The target is a Y4mF family transcriptional regulator from Alteromonadales, and the binder is a nanobody (VHH) of 119 residues.

Target sequence: MLLEAKDTKTIGRIAKIVRQQQELDQTTAGAFAGCGINFVSQFENGKPTVQLEKALNVLNALGIRVYLDIPDSVSSNKLTELTGQSNHE

Starting nanobody sequence: QVQLVESGGGLVQPGGSLRLSCAASGFTLGDYTNYWVRQAPGKGPEWLSHMKPGRNTAKYTDSVKGRFTISRDNAKNTLYLQMNSLKPDDTAVYYCVAFSDSPSETVYWGQGTQVTVSS

In silico complex, binder last:
């Protein structure tokens, strides 16, 4: 399922819901993401100044894949080369 | 030397069953929270089930509840996942994980065992 997440509050709340549905506590999620429980808690609560790399690591540890919906007017040749094969959706 | 080794994966038809094993060595499995996690092709990890230390109570994610059963044999230091009513969507690499945050964070992963559900 793809969800639009415009800000840290929405992304953080999605992460919390997904983690709790999988019966995973914050400490375990943090360990797998390579960050501490305090980061996981702050991220899930929507703190706007979190480190992007750590946020992505938490999302990945939860099984959440992140996609960028690129404007159709942008040439895709260089973007396709960068990713090798982009995963739309 | 600490090790987790999964086994029991394979090819099975839809509706079939498999029992996965995860043998631990170098540490006592029952002192850790034990998880089963799977990762399907092109998808992120999915946390399926766990058992906490000193407890026989199991927890499951909704997608496997009623079909999968986690258990632990402390005498054999082995974790199990009984998988019934298998579906093509269950196709993945299955990992066992042992986690503790006391006295310090310790995470052990197995190498994974492939389960393929296909006609």
């Amino acid at each position: 399922m793809l969800l639009e997440a415009k800000d840290t509050k929405t992304i953080g709340r999605i992460a919390k819901i997904v983690r709790q549905q999988q019966e995973l506590d914050q400490t375990t999620a943090g360990a797998f993401a390579g960050c501490g429980i305090n980061f996981v808690s702050q991220f899930e609560n929507g703190k706007p100044t979190v480190q992007l790399e750590k946020a992505l690591n938490v999302l990945n540890a939860l099984g959440i894949r992140v996609y960028l919906d690129i404007p159709d007017s942008v040439s895709s040749n260089k973007l396709t080369e960068l990713t090798g094969q982009s995963n739309h959706e | 030397q600490v090790q987790l080794v999964e086994s029991g994966g394979g090819l099975v038809q839809p509706g079939g069953s498999l029992r996965l094993s995860c043998a631990a060595s170098g540490f006592t499995l029952g002192d850790y929270t034990n998880y089963w996690v799977r990762q399907a092709p092109g998808k992120g990890p999915e946390w399926l089930s766990h058992m906490k230390p000193g407890r026989n109570t199991a927890k499951y994610t909704d997608s496997v509840k009623g079909r999968f059963t986690i258990s632990r044999d402390n005498a054999k230091n082995t974790l199990y996942l009984q998988m019934n009513s298998l579906k093509p969507d269950d196709t993945a690499v299955y990992y066992c994980v042992a986690f503790s945050d006391s006295p310090s964070e310790t995470v052990y992963w197995g190498q994974g065992t492939q389960v393929t559900v296909s006609s």

Numbering is sequential along each chain and does not follow an antibody scheme. The site on the target comprises the helical residues Gln21, Gln22, Thr27, Thr28, Ala31, Phe32, Asn60, Ala61 and Leu62 and the loop residues Glu23, Leu24, Asp25, Gly63, Arg65 and Tyr67. The starting nanobody meets it with all three complementarity-determining regions (CDRs) and part of its framework. All structures and binding effects described here are computed, not measured. Each variant introduces mutations into the nanobody that is the best design so far.

## Variant 1: p.Tyr35Phe/p.His50Tyr

In the starting design, Tyr35 of CDR1 rests on target Leu24 and Thr28 and hydrogen-bonds to the latter, while His50 of CDR2 touches target Glu23. With phenylalanine and tyrosine in their respective places, predicted affinity falls sharply, and the starting design is kept. No reliable binding mode emerges. Either the lost hydroxyl at 35 or the larger ring at 50 could be responsible.

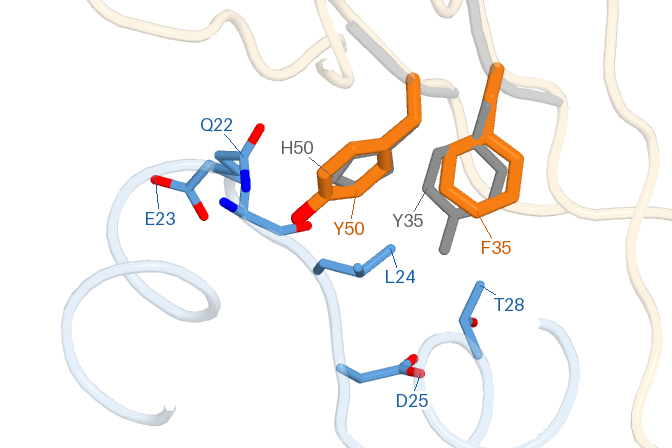
The p.Tyr35Phe/p.His50Tyr variant is laid onto the earlier pose, with old side chains in gray, new ones in orange and target Gln22, Glu23, Leu24, Asp25 and Thr28 in blue. In every panel, a dashed line is a polar contact in that particular model; the discussion ignores those that don't recur across predictions.

## Variant 2: p.Phe99Leu

Phe99 in CDR3 lies across target Thr27, Thr28 and Ala31. Substituting leucine is predicted to be harmful, and the mutation is set aside. The complex is too uncertain for contacts to be assigned. In this background, the smaller side chain may cover the helix less effectively.

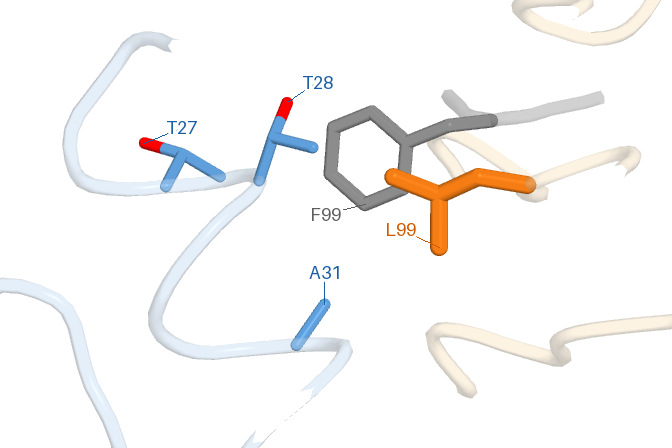
The p.Phe99Leu mutation is shown beside target Thr27, Thr28 and Ala31.

## Variant 3: p.Val97Thr

Val97 in CDR3 contacts target Phe32 and is exchanged for the similarly shaped threonine. Predicted binding is improved, making this the best design so far. Thr97 keeps the contact, and binder Phe99 now also reaches target Phe32. Trading a methyl group for a hydroxyl may let CDR3 settle more closely around that ring.

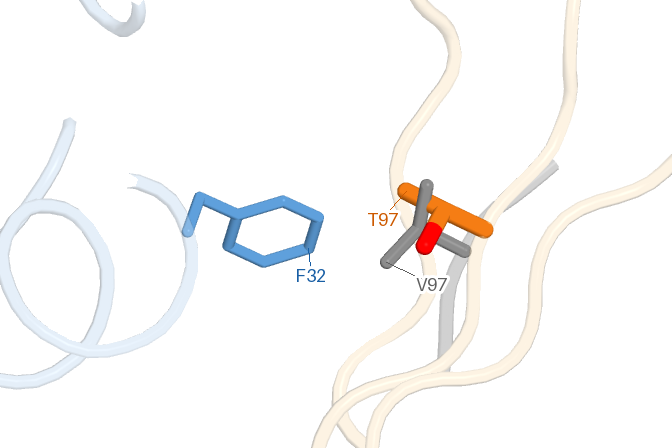
The p.Val97Thr mutation appears next to target Phe32.

## Variant 4: p.Phe99Gln/p.Asp101Arg

Glutamine replaces Phe99, which spans target Thr27, Thr28, Ala31 and Phe32, and arginine replaces Asp101, a CDR3 residue against target Thr27. The pair is expected to reduce affinity greatly and is discarded. The nanobody can no longer be placed with confidence. A polar amide probably suits target Ala31 and Phe32 poorly, although the charge reversal at binder position 101 may also contribute.

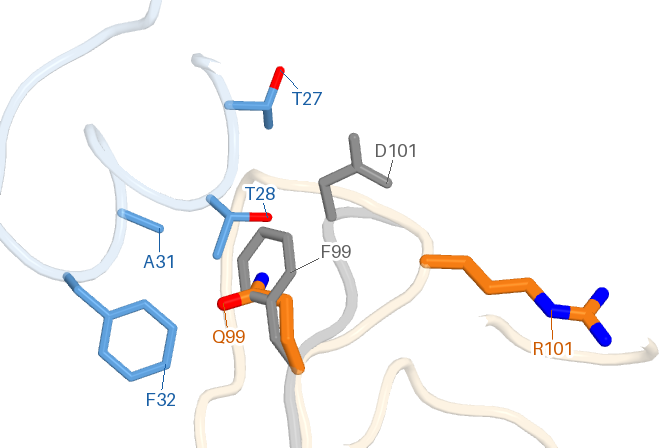
The p.Phe99Gln/p.Asp101Arg variant is overlaid on the earlier pose near target Thr27, Thr28, Ala31 and Phe32.

## Variant 5: p.Tyr35His

Histidine takes the place of Tyr35, which touches target Leu24 and hydrogen-bonds to target Thr28. The variant is far inferior by the score, so tyrosine stays. No dependable arrangement of the two chains is found. The imidazole ring may be too small and polar to cover this patch.

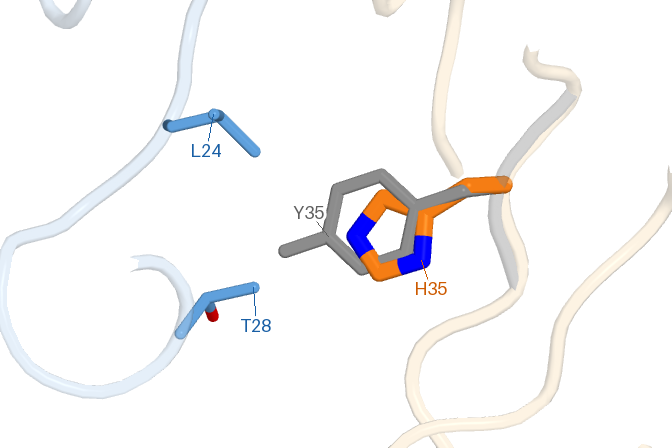
The p.Tyr35His variant is superimposed on the earlier pose beside target Leu24 and Thr28.

## Variant 6: p.Phe99Leu/p.Asp101Leu

Leucines replace both Phe99, in contact with target Thr27, Thr28, Ala31 and Phe32, and Asp101, in contact with target Thr27. Predicted affinity rises, and both mutations are carried forward alongside Thr97.

Leu99 covers target Thr28, Ala31 and Phe32, leaving target Thr27 to Leu101, and binder Tyr35 gains a contact with target Phe32. A nonpolar residue at 101 plausibly suits the threonine methyl group better than a carboxylate does. Since p.Phe99Leu alone is unfavorable in variant 2, its effect appears to depend on Leu101, Thr97 or both.

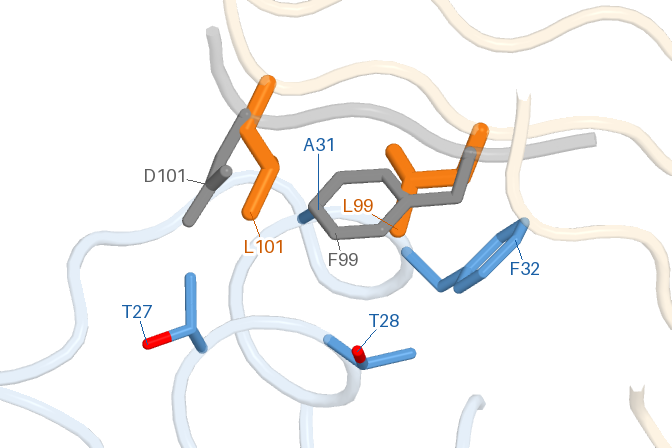
The p.Phe99Leu/p.Asp101Leu pair is drawn with target Thr27, Thr28, Ala31 and Phe32.

## Variant 7: p.Leu99Met

Leu99, seated against target Thr28, Ala31 and Phe32, becomes methionine. Predicted binding is reduced, and leucine is retained. Met99 still meets target Thr28 and Phe32 but loses Ala31. Both side chains are hydrophobic, so the likely difference is shape, with the branched leucine fitting better than a flexible, linear chain.

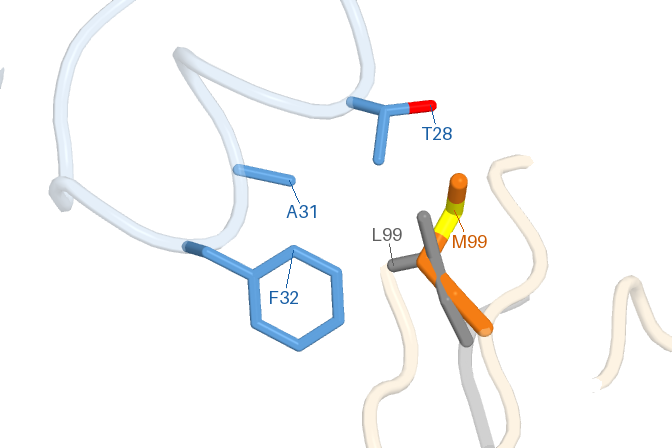
The p.Leu99Met mutation is shown with target Thr28, Ala31 and Phe32.

## Variant 8: p.Tyr35Gln

Tyr35 now contacts target Leu24, Thr28 and Phe32 and keeps its hydrogen bond to Thr28. Glutamine here is predicted to be very harmful and is not adopted. The binding geometry becomes uncertain. An amide can form hydrogen bonds, but it presumably cannot replace the broad packing surface of the ring.

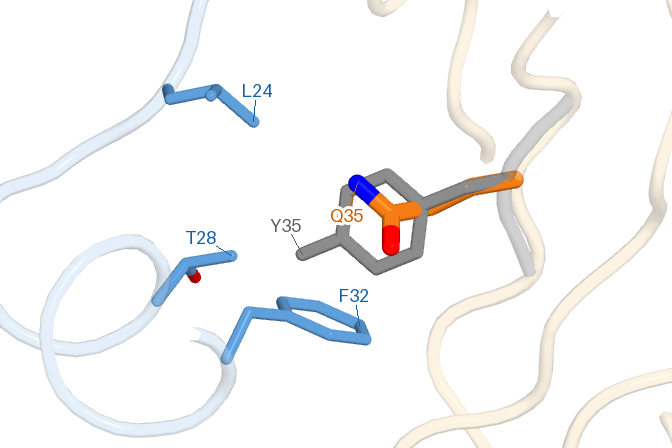
The p.Tyr35Gln variant is laid onto the earlier pose with target Leu24, Thr28 and Phe32.

## Variant 9: p.Thr97Val/p.Leu101Arg

Thr97, beside target Phe32, reverts to valine, while Leu101, beside target Thr27, becomes arginine. Predicted affinity falls steeply, and neither mutation is kept. There is no trustworthy model of the new contacts. The reversion undoes an earlier gain, and a long, charged side chain may fit poorly at 101, but the two effects cannot be separated.

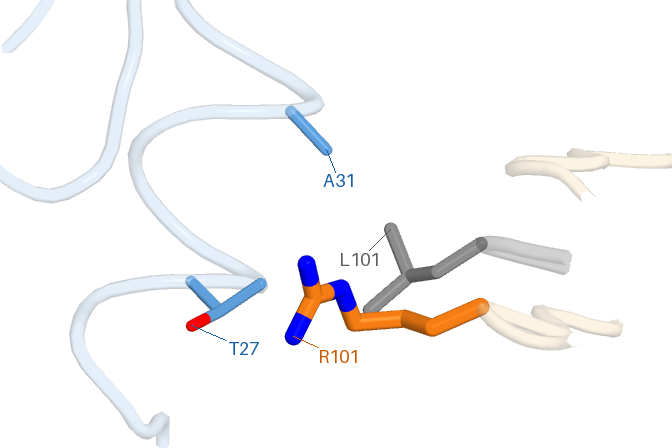
The p.Leu101Arg mutation is seen near target Thr27 and Ala31.

## Variant 10: p.Tyr35Val/p.Val107Arg

Valine replaces Tyr35, which lies on target Leu24, Thr28 and Phe32, and arginine replaces Val107 of CDR3, another partner of target Phe32. Predicted binding is greatly reduced, leaving the best design so far in place. The chains adopt no well-defined complex. Removing a ring and adding a charge could each disrupt the nonpolar enclosure of target Phe32.

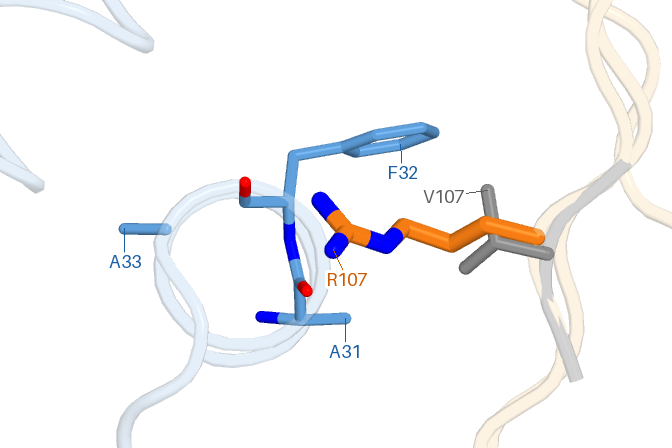
The p.Val107Arg mutation is overlaid on the earlier pose near target Ala31, Phe32 and Ala33.

## Variant 11: p.Tyr35Asn

Asparagine is substituted for Tyr35, removing the ring that meets target Leu24, Thr28 and Phe32. This is expected to reduce affinity severely, and the variant is dropped. Its placement on the target is unreliable. Asparagine is polar and even shorter than glutamine, so it probably cannot span the patch.

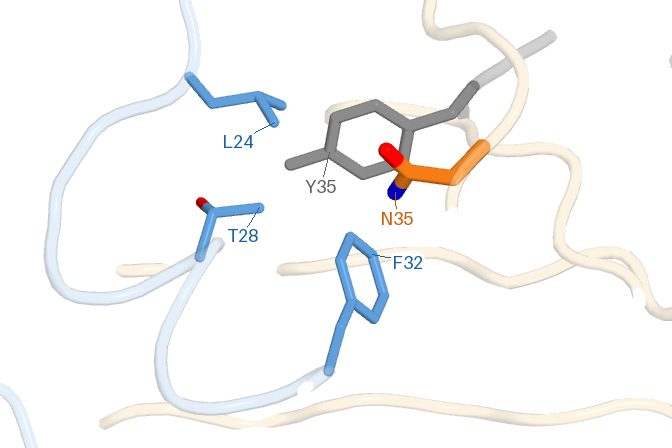
The p.Tyr35Asn mutation is drawn beside target Leu24, Thr28 and Phe32.

## Variant 12: p.Tyr35Trp

Tyr35, with its contacts to target Leu24, Thr28 and Phe32, is changed to tryptophan. The mutation is predicted to be harmless but brings no clear gain, so tyrosine remains. Trp35 touches target Leu24 and Thr28 without the hydrogen bond or the Phe32 contact, and binder Leu99 loses target Ala31. The larger aromatic surface may offset these losses, which suggests that the hydrogen bond is dispensable.

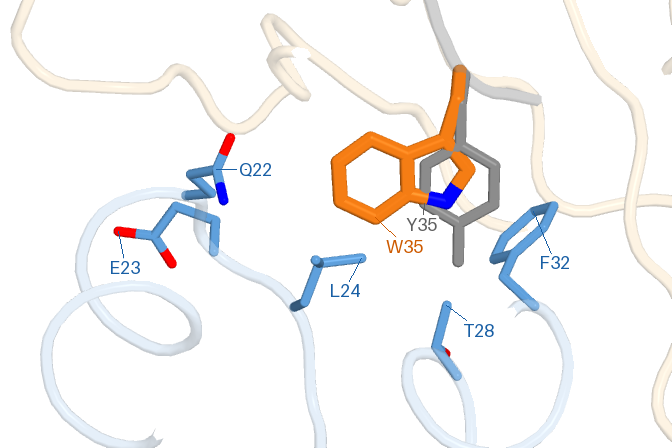
The p.Tyr35Trp mutation appears among target Gln22, Glu23, Leu24, Thr28 and Phe32.

## Variant 13: p.Glu105Ile

Glu105 of CDR3 touches target Ala31 in the best design so far. Its replacement by isoleucine is predicted to be helpful and is carried forward. Ile105 contacts the same residue. The alanine methyl group offers nothing to a carboxylate, so a hydrocarbon neighbor probably packs there at a lower cost in lost hydration.

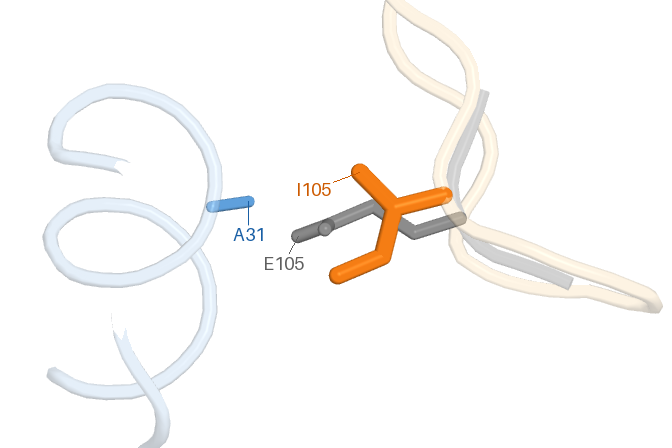
The p.Glu105Ile mutation is shown next to target Ala31.

## Variant 14: p.Tyr35Asn/p.Leu99Ile

Tyr35 becomes asparagine and Leu99 becomes isoleucine. Both old residues contact target Thr28 and Phe32, with the tyrosine also reaching target Leu24 and the leucine target Ala31. By the score the variant is far inferior, and it is not retained.

The nanobody shifts on the target. Asn35 touches only target Phe32, and Ile99 misses target Ala31. In the framework, Gly42 and Trp47 lose their backbone hydrogen bonds to target Arg65 and Gln22, respectively, and Pro45 leaves target Gly63. Binder Val37 now meets target Phe32 and binder Trp47 forms a backbone-to-backbone hydrogen bond with target Ala61, but binder Lys43 approaches the like-charged target Arg65. Given variant 11, loss of the ring at 35 is probably a major cause.

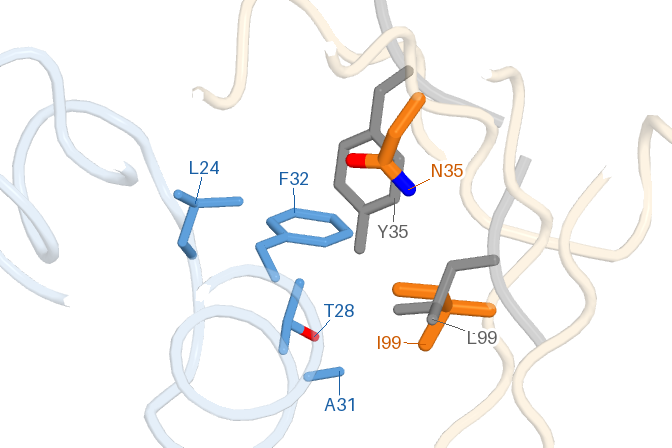
The p.Tyr35Asn/p.Leu99Ile pair is shown with target Leu24, Thr28, Ala31 and Phe32.

## Variant 15: p.Tyr35Asn

Asparagine alone again replaces Tyr35 over target Leu24, Thr28 and Phe32, this time with binder Ile105 present. Predicted affinity falls by a wide margin, and tyrosine is kept. No convincing binding mode is obtained. The gain in CDR3 apparently cannot compensate for a small polar residue at 35.

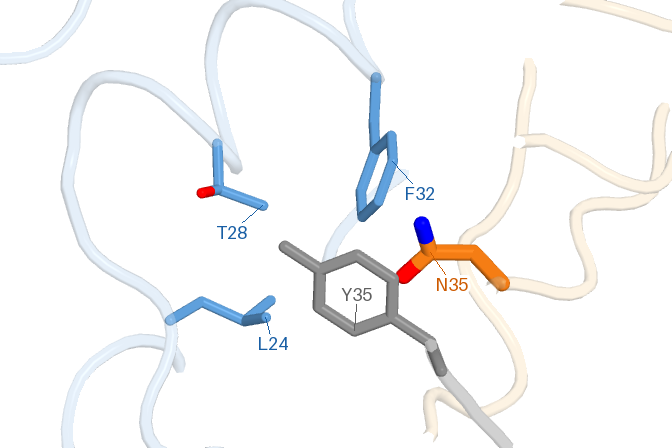
The p.Tyr35Asn mutation is viewed with target Leu24, Thr28 and Phe32.

## Variant 16: p.Asn34Ser/p.Tyr35Phe

In CDR1, serine replaces Asn34, which has no persistent target contact, and phenylalanine replaces Tyr35, which touches target Leu24, Thr28 and Phe32 and hydrogen-bonds to Thr28. Together they are expected to enhance affinity, and the variant becomes the best design so far.

Phe35 preserves the packing without the hydrogen bond, Ser34 likewise makes no lasting contact, and Lys52 of CDR2 gains a salt bridge with target Asp25. A small adjustment of the loops may permit this pairing, but neither mutation can be credited alone. The contrast with variant 1 suggests that the loss there reflects Tyr50 or the different background.

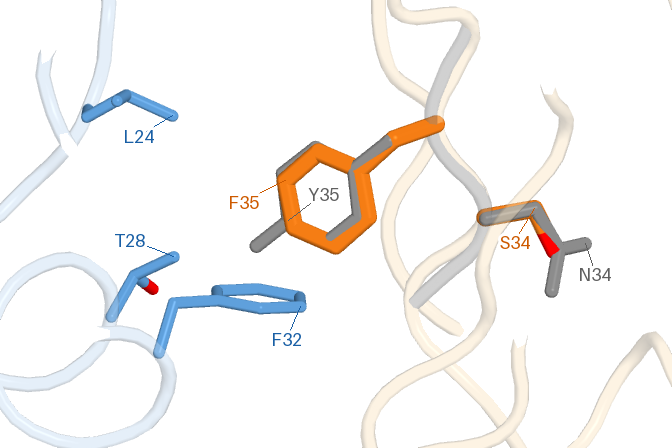
The p.Asn34Ser/p.Tyr35Phe pair is drawn near target Leu24, Thr28 and Phe32.

## Variant 17: p.His50Asn

His50 of CDR2, which leans on target Glu23, becomes asparagine. Predicted binding is essentially unchanged, and histidine stays. Asn50 hydrogen-bonds to the backbone of target Glu23, apparently exchanging a packing contact for a polar one of similar value.

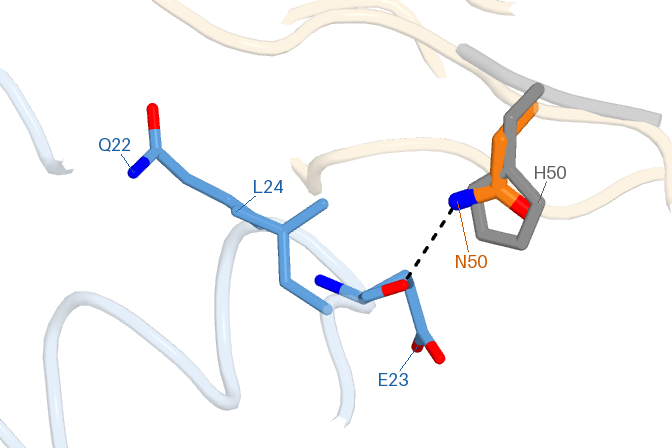
The p.His50Asn mutation appears beside target Gln22, Glu23 and Leu24.

## Variant 18: p.Phe35Tyr/p.Leu99Phe

Phe35, on target Leu24, Thr28 and Phe32, and Leu99, on target Thr28, Ala31 and Phe32, both revert to their starting identities. The combination is predicted to be strongly harmful and is discarded. Tyr35 regains the hydrogen bond to target Thr28 but loses target Phe32, while Phe99 keeps the partners of the leucine. Crowding between the larger side chains is possible, but these modest contact changes do not explain so large a loss.

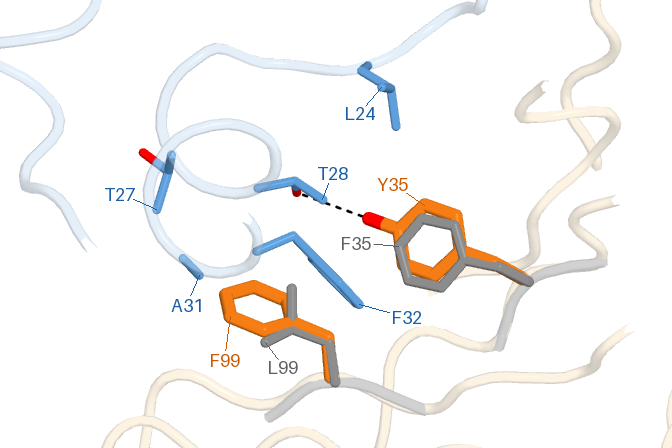
The p.Phe35Tyr/p.Leu99Phe pair is shown with target Leu24, Thr27, Thr28, Ala31 and Phe32.

## Variant 19: p.Leu101Val

Leu101, in contact with target Thr27, is shortened to valine. The two designs are about equal by the score, and leucine is retained. Val101 maintains the contact, suggesting that a smaller aliphatic side chain suffices here.

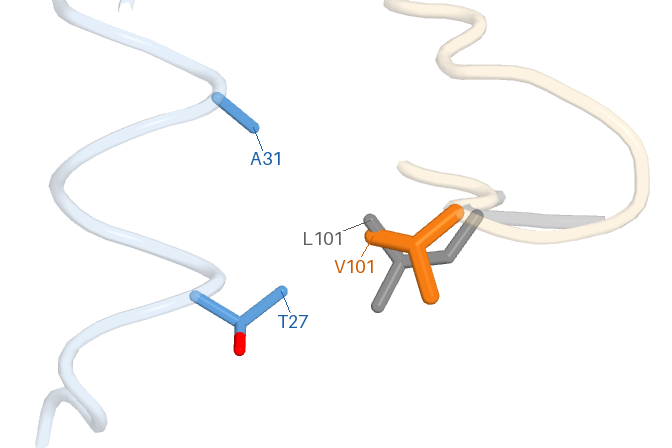
The p.Leu101Val mutation is drawn beside target Thr27 and Ala31.

## The final design

The best design overall is variant 16, which differs from the start by p.Asn34Ser/p.Tyr35Phe/p.Val97Thr/p.Phe99Leu/p.Asp101Leu/p.Glu105Ile. It is far superior to the starting nanobody by the score, and its interface is predicted with confidence.

Final nanobody sequence: QVQLVESGGGLVQPGGSLRLSCAASGFTLGDYTSFWVRQAPGKGPEWLSHMKPGRNTAKYTDSVKGRFTISRDNAKNTLYLQMNSLKPDDTAVYYCTALSLSPSITVYWGQGTQVTVSS

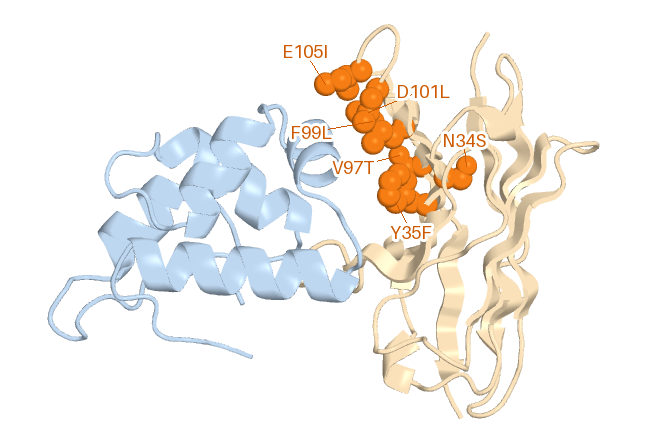
The final complex is shown with the target in pale blue, the binder in pale orange and the side chains that differ from the start as orange spheres.

## What the target wants from a binder

The predictions favor a largely nonpolar surface over target Leu24, Thr27, Thr28, Ala31 and Phe32. At its center, target Phe32 is surrounded by binder Phe35, Thr97, Leu99, Val107 and Trp109. Binder position 35 calls for a large aromatic ring, with no apparent need for a hydroxyl. In CDR3, threonine is preferred to valine at 97, leucine or valine serves at 101, and isoleucine is preferred to glutamate at 105. Leucine suits 99 in the company of Thr97 and an aliphatic residue at 101.

Around this core, binder His50 and Lys59 meet target Glu23, with asparagine an acceptable alternative at 50, and binder Lys52 pairs with target Asp25. Framework Trp47 packs against target Gln22, Leu24 and Phe32 and hydrogen-bonds to target Gln22 and Ala61. Binder Gly42, Pro45 and Thr61 engage target Arg65, Gly63 and Gln21, respectively, although no variant tests these framework positions.

The predictions disfavor histidine, glutamine or asparagine at 35, methionine at 99, and the joint return of Tyr35 and Phe99 to the final design. Val35, Tyr50, Gln99, Ile99, Arg101 and Arg107 occur only in unfavorable double mutants of the binder, so their individual effects are unresolved. Overall, the predictions favor keeping charges at the rim of the site and covering its center with uncharged side chains that fit both the target and one another.